Student: One lysine on the target has several of the binder's residues gathered around it. The target is an AraC family transcriptional regulator from Eubacteriales, possibly just one domain, and the binder is a nanobody.

The target sequence is MQKGACSNMDETFMKARAYLAQNYSDPELSLTDLCHYLGFSCSYFSTLFKQKTGLNYSHYITSLRLEQAARLLTDTDDTALSIGYQVGYSAPNYFSRAFKKFYGISPSRYREQNRVPTV

The starting nanobody is QVQLVESGGGLVQAGASLRLSCAASGSVSTDGFPTMGWYRQAPGKQRELVAAINTGFGITNYADSVKGRFTISRDRAKNMVYLQMNSLKPEDTAVYYCNFYDIEGLSDIDSWGQGTQVTVSS

Predicted starting complex, target first:
């Protein structure tokens, strides 16, 4: 059996990951957008996506956004409000709650515990 | 409402291991993806995150001071969360609290246990 068939599907998921990594900050980004980009029906692709990544689309995009938010909290002085918008949340209250569900602490406590305090 | 019962604390010597357990009961989220975690508070200090786990996202988050020594795990079938604490140090001395957090509509579920004392002697 040739590796070309496995390599072709691997290339598809590399394209999917790259597309999401480039576009996660758009609050309107959807599974439909990804599927149209790749040329698949969403019913077929959503199943394959979960099988390949271990996460459904919603959880995957949430992970990308909140991992980037954590980096911004440690690397910048931007407000949690600004960071929420930067990573694709249109509702700041939901960003803070989603962040706490993901990391176990609020954005402000995450920054406090993961940065050297400025005096 | 979610009720949490911690167990497994005690007095140990530096370098020893302990395993904390937290049993969750009561009205829990129907999606099964709450965030559970361990937090600790030493006398005169603020409560701090030790470790949190969310199996829905497949993520764990550890405080830097415990990375490589502590491991959080969850048994969804038993509704339990555990903290394996290895290579314990006197600075790990604190009351350890279990937490259950989830988003439920406009309200959050944010429930805490009563705590279990961990004391590490030099």
């Amino acid at each position: 059996m040739q590796k070309g068939a496995c390599s072709n599907m691997d290339e598809t998921f590399m394209k999917a990951r790259a597309y999401l990594a480039q576009n996660y900050s758009d609050p309107e980004l959807s599974l439909t957008d990804l599927c149209h980009y790749l040329g698949f029906s969403c019913s077929y692709f959503s199943t394959l996506f979960k099988q390949k990544t271990g996460l459904n689309y919603s959880h995957y995009i949430t992970s990308l956004r909140l991992e980037q938010a954590a980096r911004l909290l440690t690397d910048t002085d931007d407000t949690a409000l600004s960071i929420g918008y930067q990573v694709g949340y249109s509702a700041p209250n939901y960003f803070s709650r989603a962040f706490k569900k993901f990391y176990g602490i609020s954005p402000s406590r995450y920054r406090e515990q993961n940065r050297v305090p400025t005096v | 409402q979610v009720q949490l019962v911690e167990s497994g604390g005690g007095l140990v010597q530096a370098g020893a291991s302990l395993r904390l357990s937290c049993a969750a009961s009561g009205s829990v989220s129907t999606d099964g993806f709450p965030t559970m975690g361990w937090y600790r508070q030493a006398p005169g200090k603020q409560r701090e995150l030790v470790a949190a786990i969310n199996t829905g996202f497949g993520i764990t988050n550890y405080a830097d001071s415990v990375k490589g020594r502590f491991t959080i795990s969850r048994d969804r079938a038993k509704n339990m969360v555990y903290l394996q604490m290895n290579s314990l140090k006197p600075e790990d001395t604190a009351v350890y609290y279990c937490n259950f957090y989830d988003i439920e509509g406009l309200s959050d579920i944010d429930s805490w246990g009563q705590g279990t004392q961990v004391t590490v002697s030099s």

Which lysine is it?

Tutor: The target's K101, in a helix with R97 and K100. I number each chain sequentially, without an antibody scheme. All structures and binding effects here are predictions, not experimental findings.

Student: The first trial is D31Y+L106T+S107V. The binder's D31 has no steady contact, while L106 and S107 graze the target's R97. What happens?

Tutor: It ranks far lower than the start, and no reliable pose emerges. Such faint contacts don't explain that, and no single replacement can be blamed.

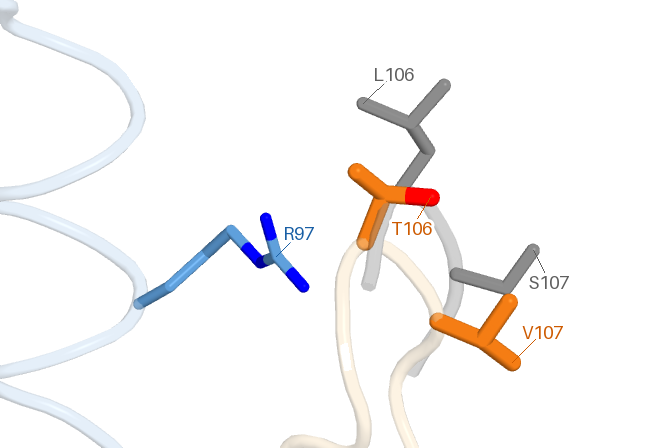
L106T and S107V near R97, with old side chains gray, new ones orange and target residues blue. In every panel, a dashed line is a polar contact in that particular model; the text counts only contacts that most of the models share.

Student: What about F57I? This CDR2 phenylalanine rests against the target's H59, T62 and F102.

Tutor: It is predicted to bind much worse, with no dependable placement. Isoleucine is also hydrophobic, but probably cannot cover that patch as a flat ring does.

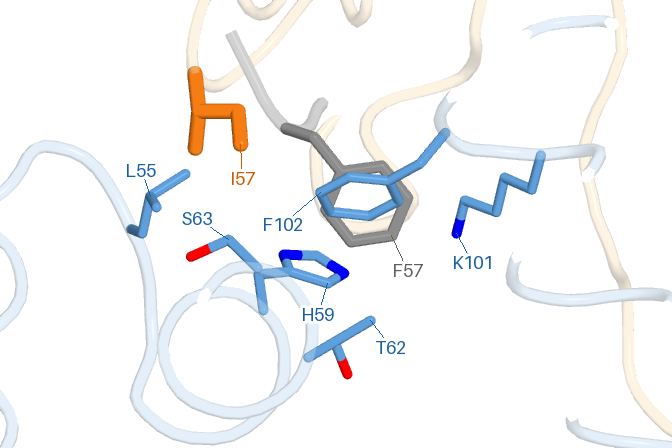
F57I beside the target's H59, T62 and F102.

Student: And Y101L, in CDR3? The binder's tyrosine lies against the target's K100 and K101.

Tutor: That is predicted to diminish binding sharply, and the pose becomes uncertain. Lysines have long hydrocarbon stems, which a broad aromatic face likely suits better than leucine.

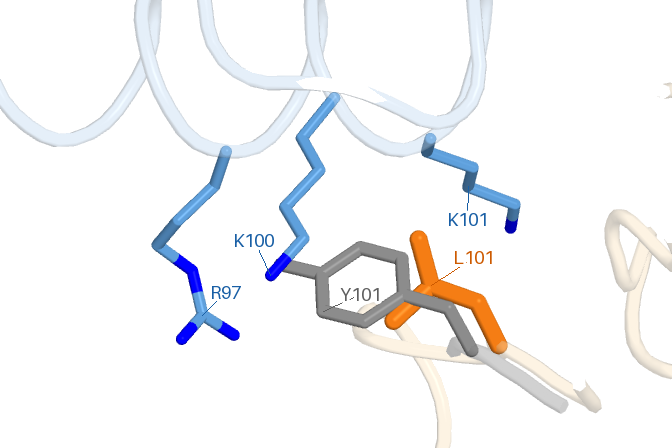
Y101L with the target's R97, K100 and K101.

Student: F33W+F57M+Y101A changes both those positions, along with the CDR1 ring that touches the target's H59.

Tutor: Expect a far weaker binder, with no trustworthy pose. Losing the rings at 57 and 101 could account for that, so we learn little about tryptophan at 33.

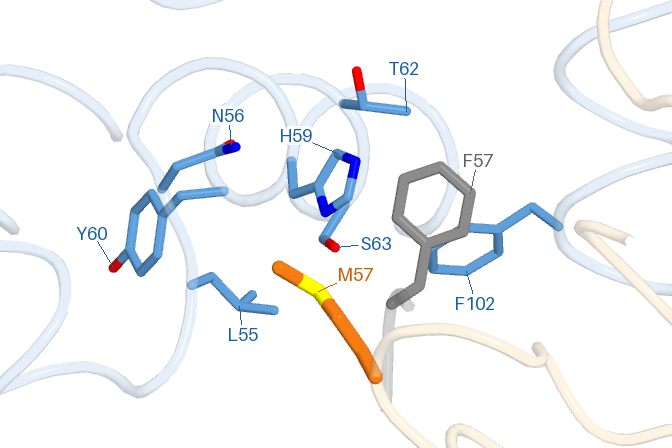
F57M, overlaid on the earlier pose, near the target's H59, T62 and F102.

Student: How does L106G fare? That CDR3 leucine only brushes the target's R97.

Tutor: It ranks higher and becomes the running best. The backbone of G106 hydrogen-bonds to R97, and that of the binder's D31 to the target's H59. Some contacts go, including hydrogen bonds from the binder's R47 and N61. Glycine's flexibility may let the loop turn its backbone toward the arginine.

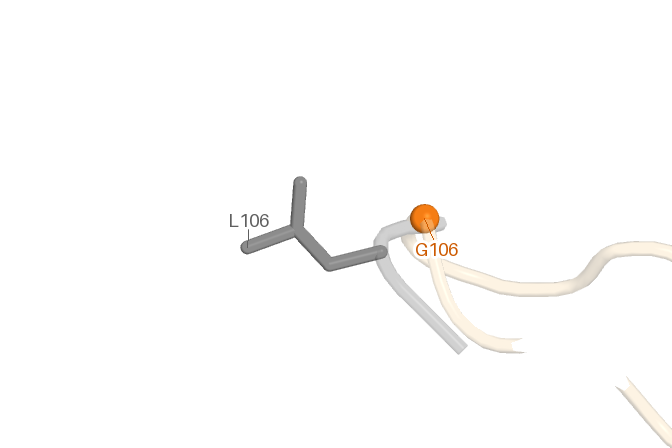
L106G, with the old binder overlaid on the new pose.

Student: Next is T35I, in CDR1. The threonine hydrogen-bonds to the backbone of the target's K101.

Tutor: It is predicted to be very harmful, leaving no credible pose. Isoleucine lacks the hydroxyl and adds bulk, and either might matter so near the target's backbone.

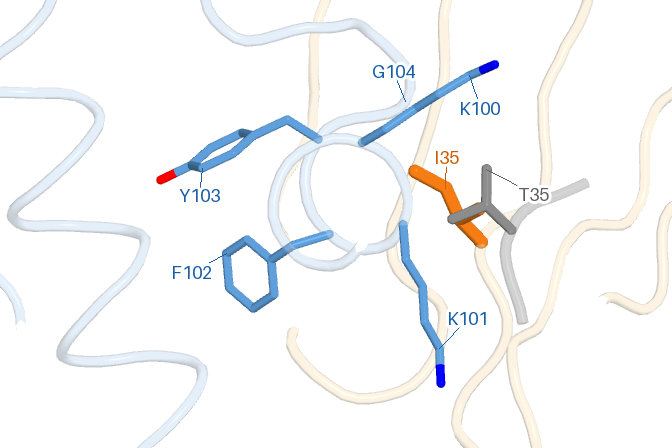
T35I beside the target's K100 through G104.

Student: In P34V+A52G+G106T, the binder's P34 and A52 skim the target's K101 and G104 respectively, and G106 has its backbone bond to R97.

Tutor: This ranks far below the running best and has no reliable placement. Threonine may restrict the loop at 106, but the other replacements could be responsible too.

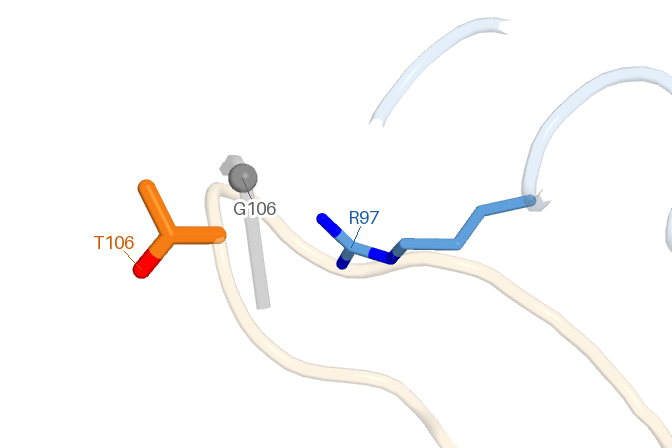
G106T near the target's R97.

Student: What of G32D+P34F+I103V? The binder's G32 bonds to the target's K101 through its backbone, P34 grazes that lysine, and I103 lies against Y94, R97 and K101.

Tutor: Together they are predicted to boost binding, so all are carried forward. D32 has no steady contact, F34 still only grazes K101, and V103 keeps just R97. However, the binder's F33, R47 and L49 gain backbone hydrogen bonds to the target's K101, R109 and Q113 respectively, while D31 loses its bond. The benefit may come from reseating the nanobody, though no replacement is isolated.

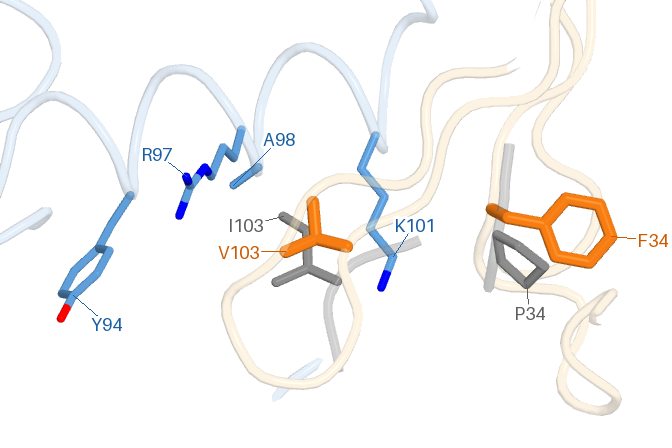
I103V and P34F with the target's Y94, R97 and K101.

Student: And S107E, where the binder's serine now has no steady contact?

Tutor: It is predicted to be harmless but no help, and the running best stands. The glutamate finds no partner, and the binder's D108 stops packing against the target's R97. Negative charge near a basic helix apparently isn't enough by itself.

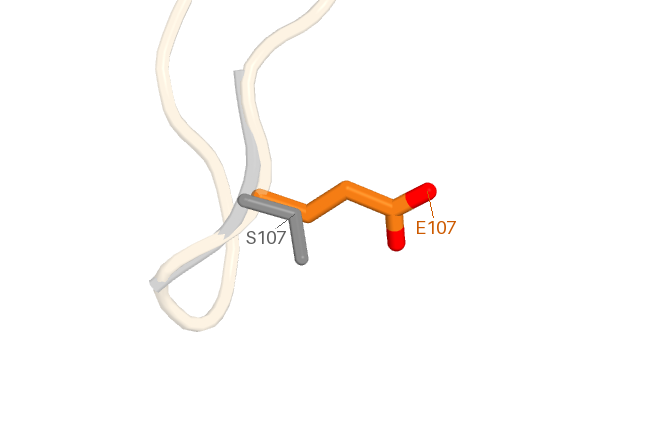
S107E on the binder.

Student: Then T35H+G56S+F57S. The binder's T35 now sits against the target's K101 and G104, G56 brushes L55, and F57 covers H59, T62 and F102.

Tutor: It is predicted to bind far worse. In a changed pose, H35 bonds to K101's backbone and S56 touches L55 and bonds to S63, but S57 holds nothing steadily. Those new hydrogen bonds probably cannot make up for the missing ring.

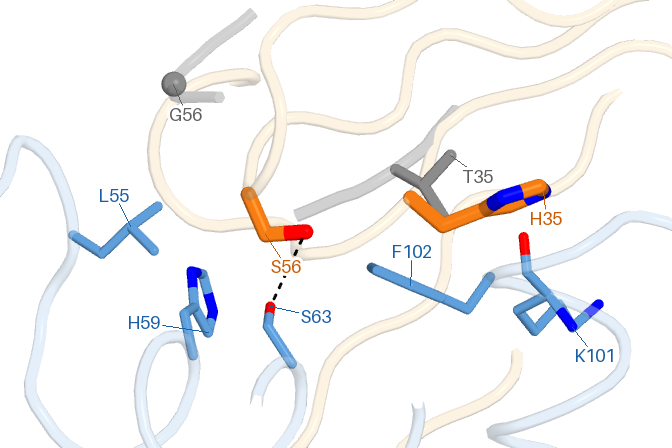
T35H and G56S, with the old binder overlaid on the new pose, near the target's L55, S63 and K101.

Student: What does T35I do in this running best, with the threonine against the target's K101 and G104?

Tutor: It ranks lower. Isoleucine touches the same residues, but the backbone bonds from the binder's R47 and L49 vanish, as does N61's packing on the target's Y103. Its branched bulk may nudge the nanobody out of position.

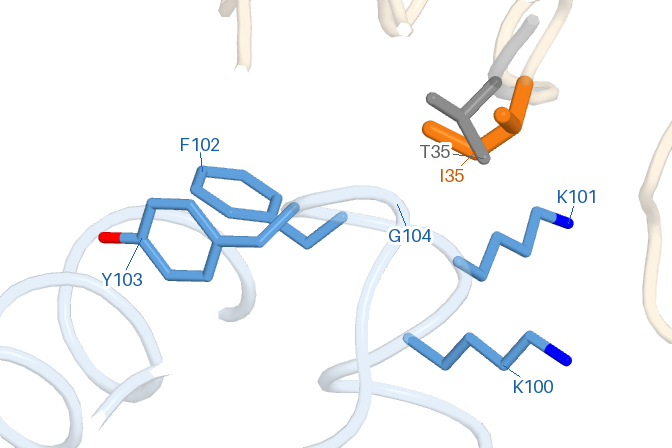
T35I with the target's K101, Y103 and G104.

Student: Consider N54D+I59F+Y101L. The binder's N54 bonds to the backbone of the target's K101, I59 rests on F102 and Y103, and Y101 on K100 and K101.

Tutor: It is expected to be a much weaker binder. The pose changes, with the replaced residues contacting another region, around the target's M14, R17, A21 and Q22. That suggests the original fit is lost, and Y101L is already costly alone.

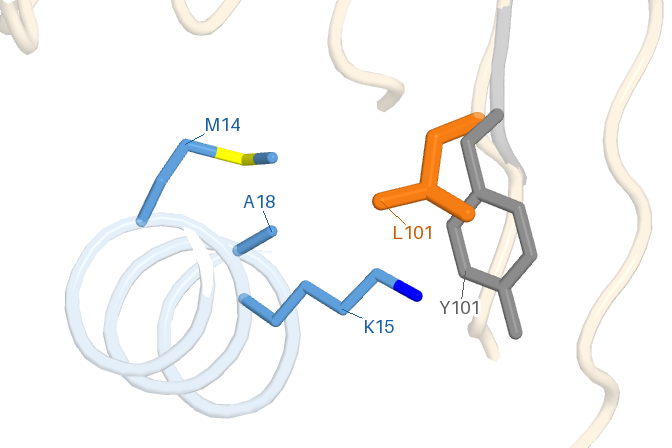
Y101L, with the old binder overlaid on the new pose, near the target's M14, K15 and A18.

Student: How about T35M+T60I+D108E? The binder's T35 touches the target's K101 and G104, T60 has no steady contact, and D108 packs and forms a salt bridge with R97.

Tutor: This ranks higher and is the new running best. M35 and E108 keep their predecessors' partners, and I60 makes no steady contact. The binder's V103 gains a backbone bond to K101, while L49 loses its bond to Q113. Unbranched methionine may fit where isoleucine struggles, and glutamate may reach R97 more comfortably, but the credit can't be divided.

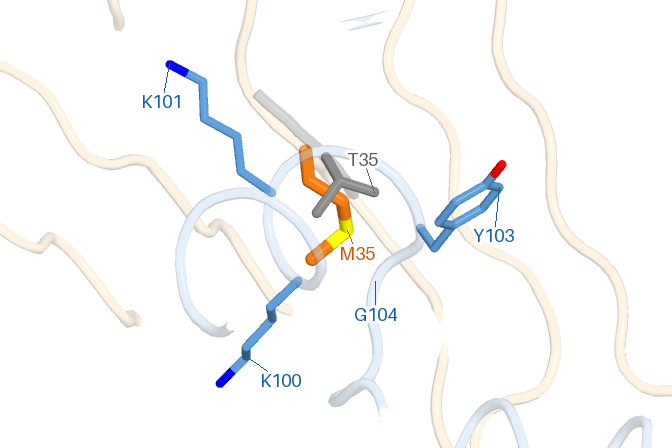
T35M beside the target's K101 and G104.

Student: In F33E+G106Q+D110E, the binder's F33 lies on the target's L55 and H59 with a backbone bond to K101, G106 now only grazes R97, and D110 pairs with K100.

Tutor: The combination is predicted to diminish binding. E33 keeps the backbone bond and hydrogen-bonds to H59, Q106's backbone bonds to R97, and E110 retains the salt bridge. But the packing at 33 is gone, along with the binder's I59 contact with Y103 and V103's bond to K101. Trading nonpolar contact for polar bonds may be the cost.

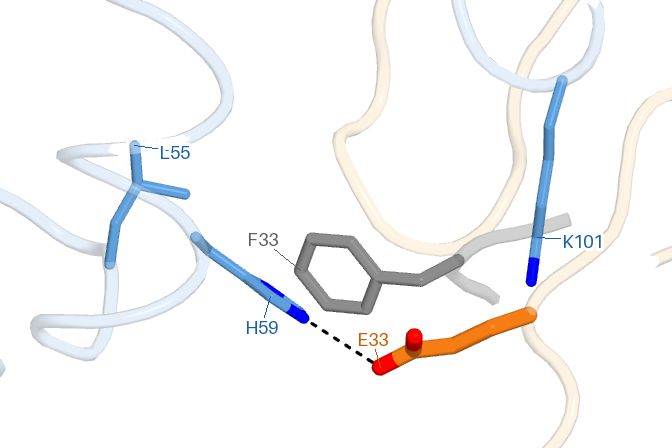
F33E with the target's L55, H59 and K101.

Student: And F33H+N54P+Y101G? The binder's F33 covers the target's L55 and H59, N54 bonds to K101's backbone, and Y101 lies along K100 and K101.

Tutor: It ranks far lower, and no convincing pose forms. Proline cannot donate asparagine's hydrogen bond, and glycine offers no ring, so there are several plausible causes.

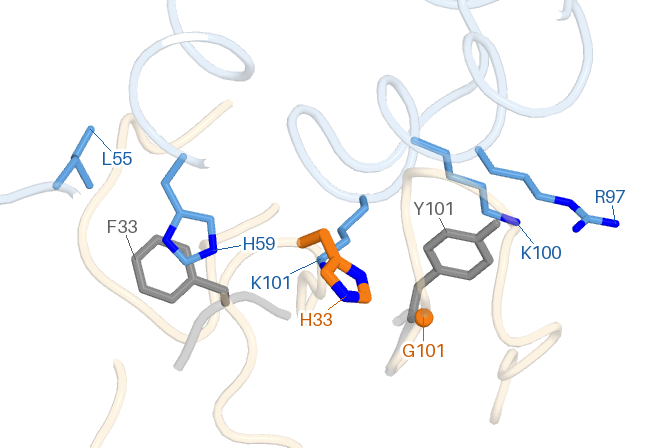
F33H and Y101G, overlaid on the earlier pose, near the target's H59, K100 and K101.

Student: What about F33Y+M35V+E108D? The binder's F33 touches the target's L55, H59 and K101, M35 touches K101 and G104, and E108 pairs with R97.

Tutor: It is predicted to bind much worse. Y33 leaves L55 and H59 to pack on K101, V35 keeps methionine's partners, and D108 keeps the salt bridge without the packing. The binder's N54 shifts its bond to the target's F102, I59 loses Y103, and V103 loses its bond to K101. Small changes seem to unsettle the fit, though none is isolated.

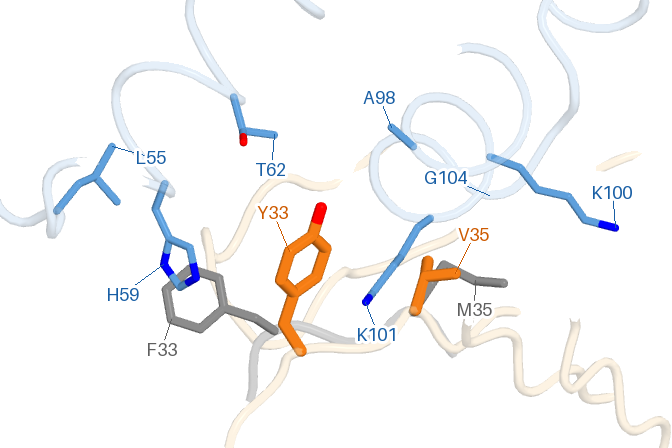
F33Y and M35V near the target's L55, H59, K101 and G104.

Student: Which design comes out best overall?

Tutor: The one carrying G32D+P34F+T35M+T60I+I103V+L106G+D108E. It ranks far higher than the start, and its interface is predicted with confidence.

Its sequence is QVQLVESGGGLVQAGASLRLSCAASGSVSTDDFFMMGWYRQAPGKQRELVAAINTGFGIINYADSVKGRFTISRDRAKNMVYLQMNSLKPEDTAVYYCNFYDVEGGSEIDSWGQGTQVTVSS

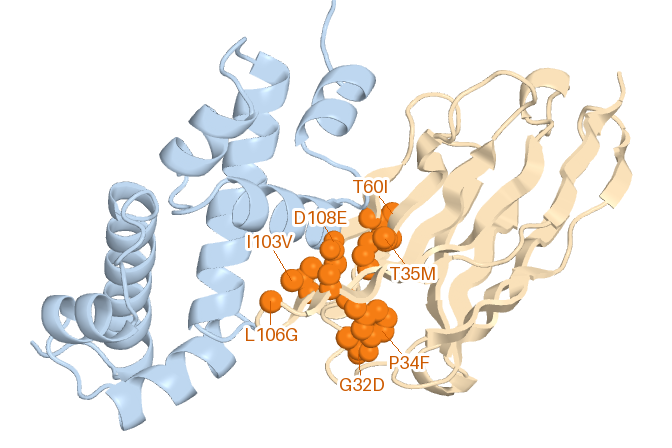
The whole final complex, with the target pale blue, the binder pale orange and side chains that differ from the start as orange spheres.

Student: So what does this target want from a binder?

Tutor: The predictions favor aromatic rings at the binder's 57, against the target's H59, T62 and F102, and at 101, against K100 and K101. Single replacements support both. Phenylalanine at 33 also looks preferable, though it only changes in combinations.

In the best design, acidic side chains at 102, 108 and 110 pair with the target's K101, R97 and K100 respectively. The binder's Y39, N54 and N61 hydrogen-bond to the target's backbone, while L49 and I59 supply hydrophobic contact with the stretch from F102 to I105. Glycine is favored over leucine at 106, and methionine at 35 works in combination.

The predictions argue against removing the rings or putting isoleucine at 35, and they show no reward for adding a charge that has no partner.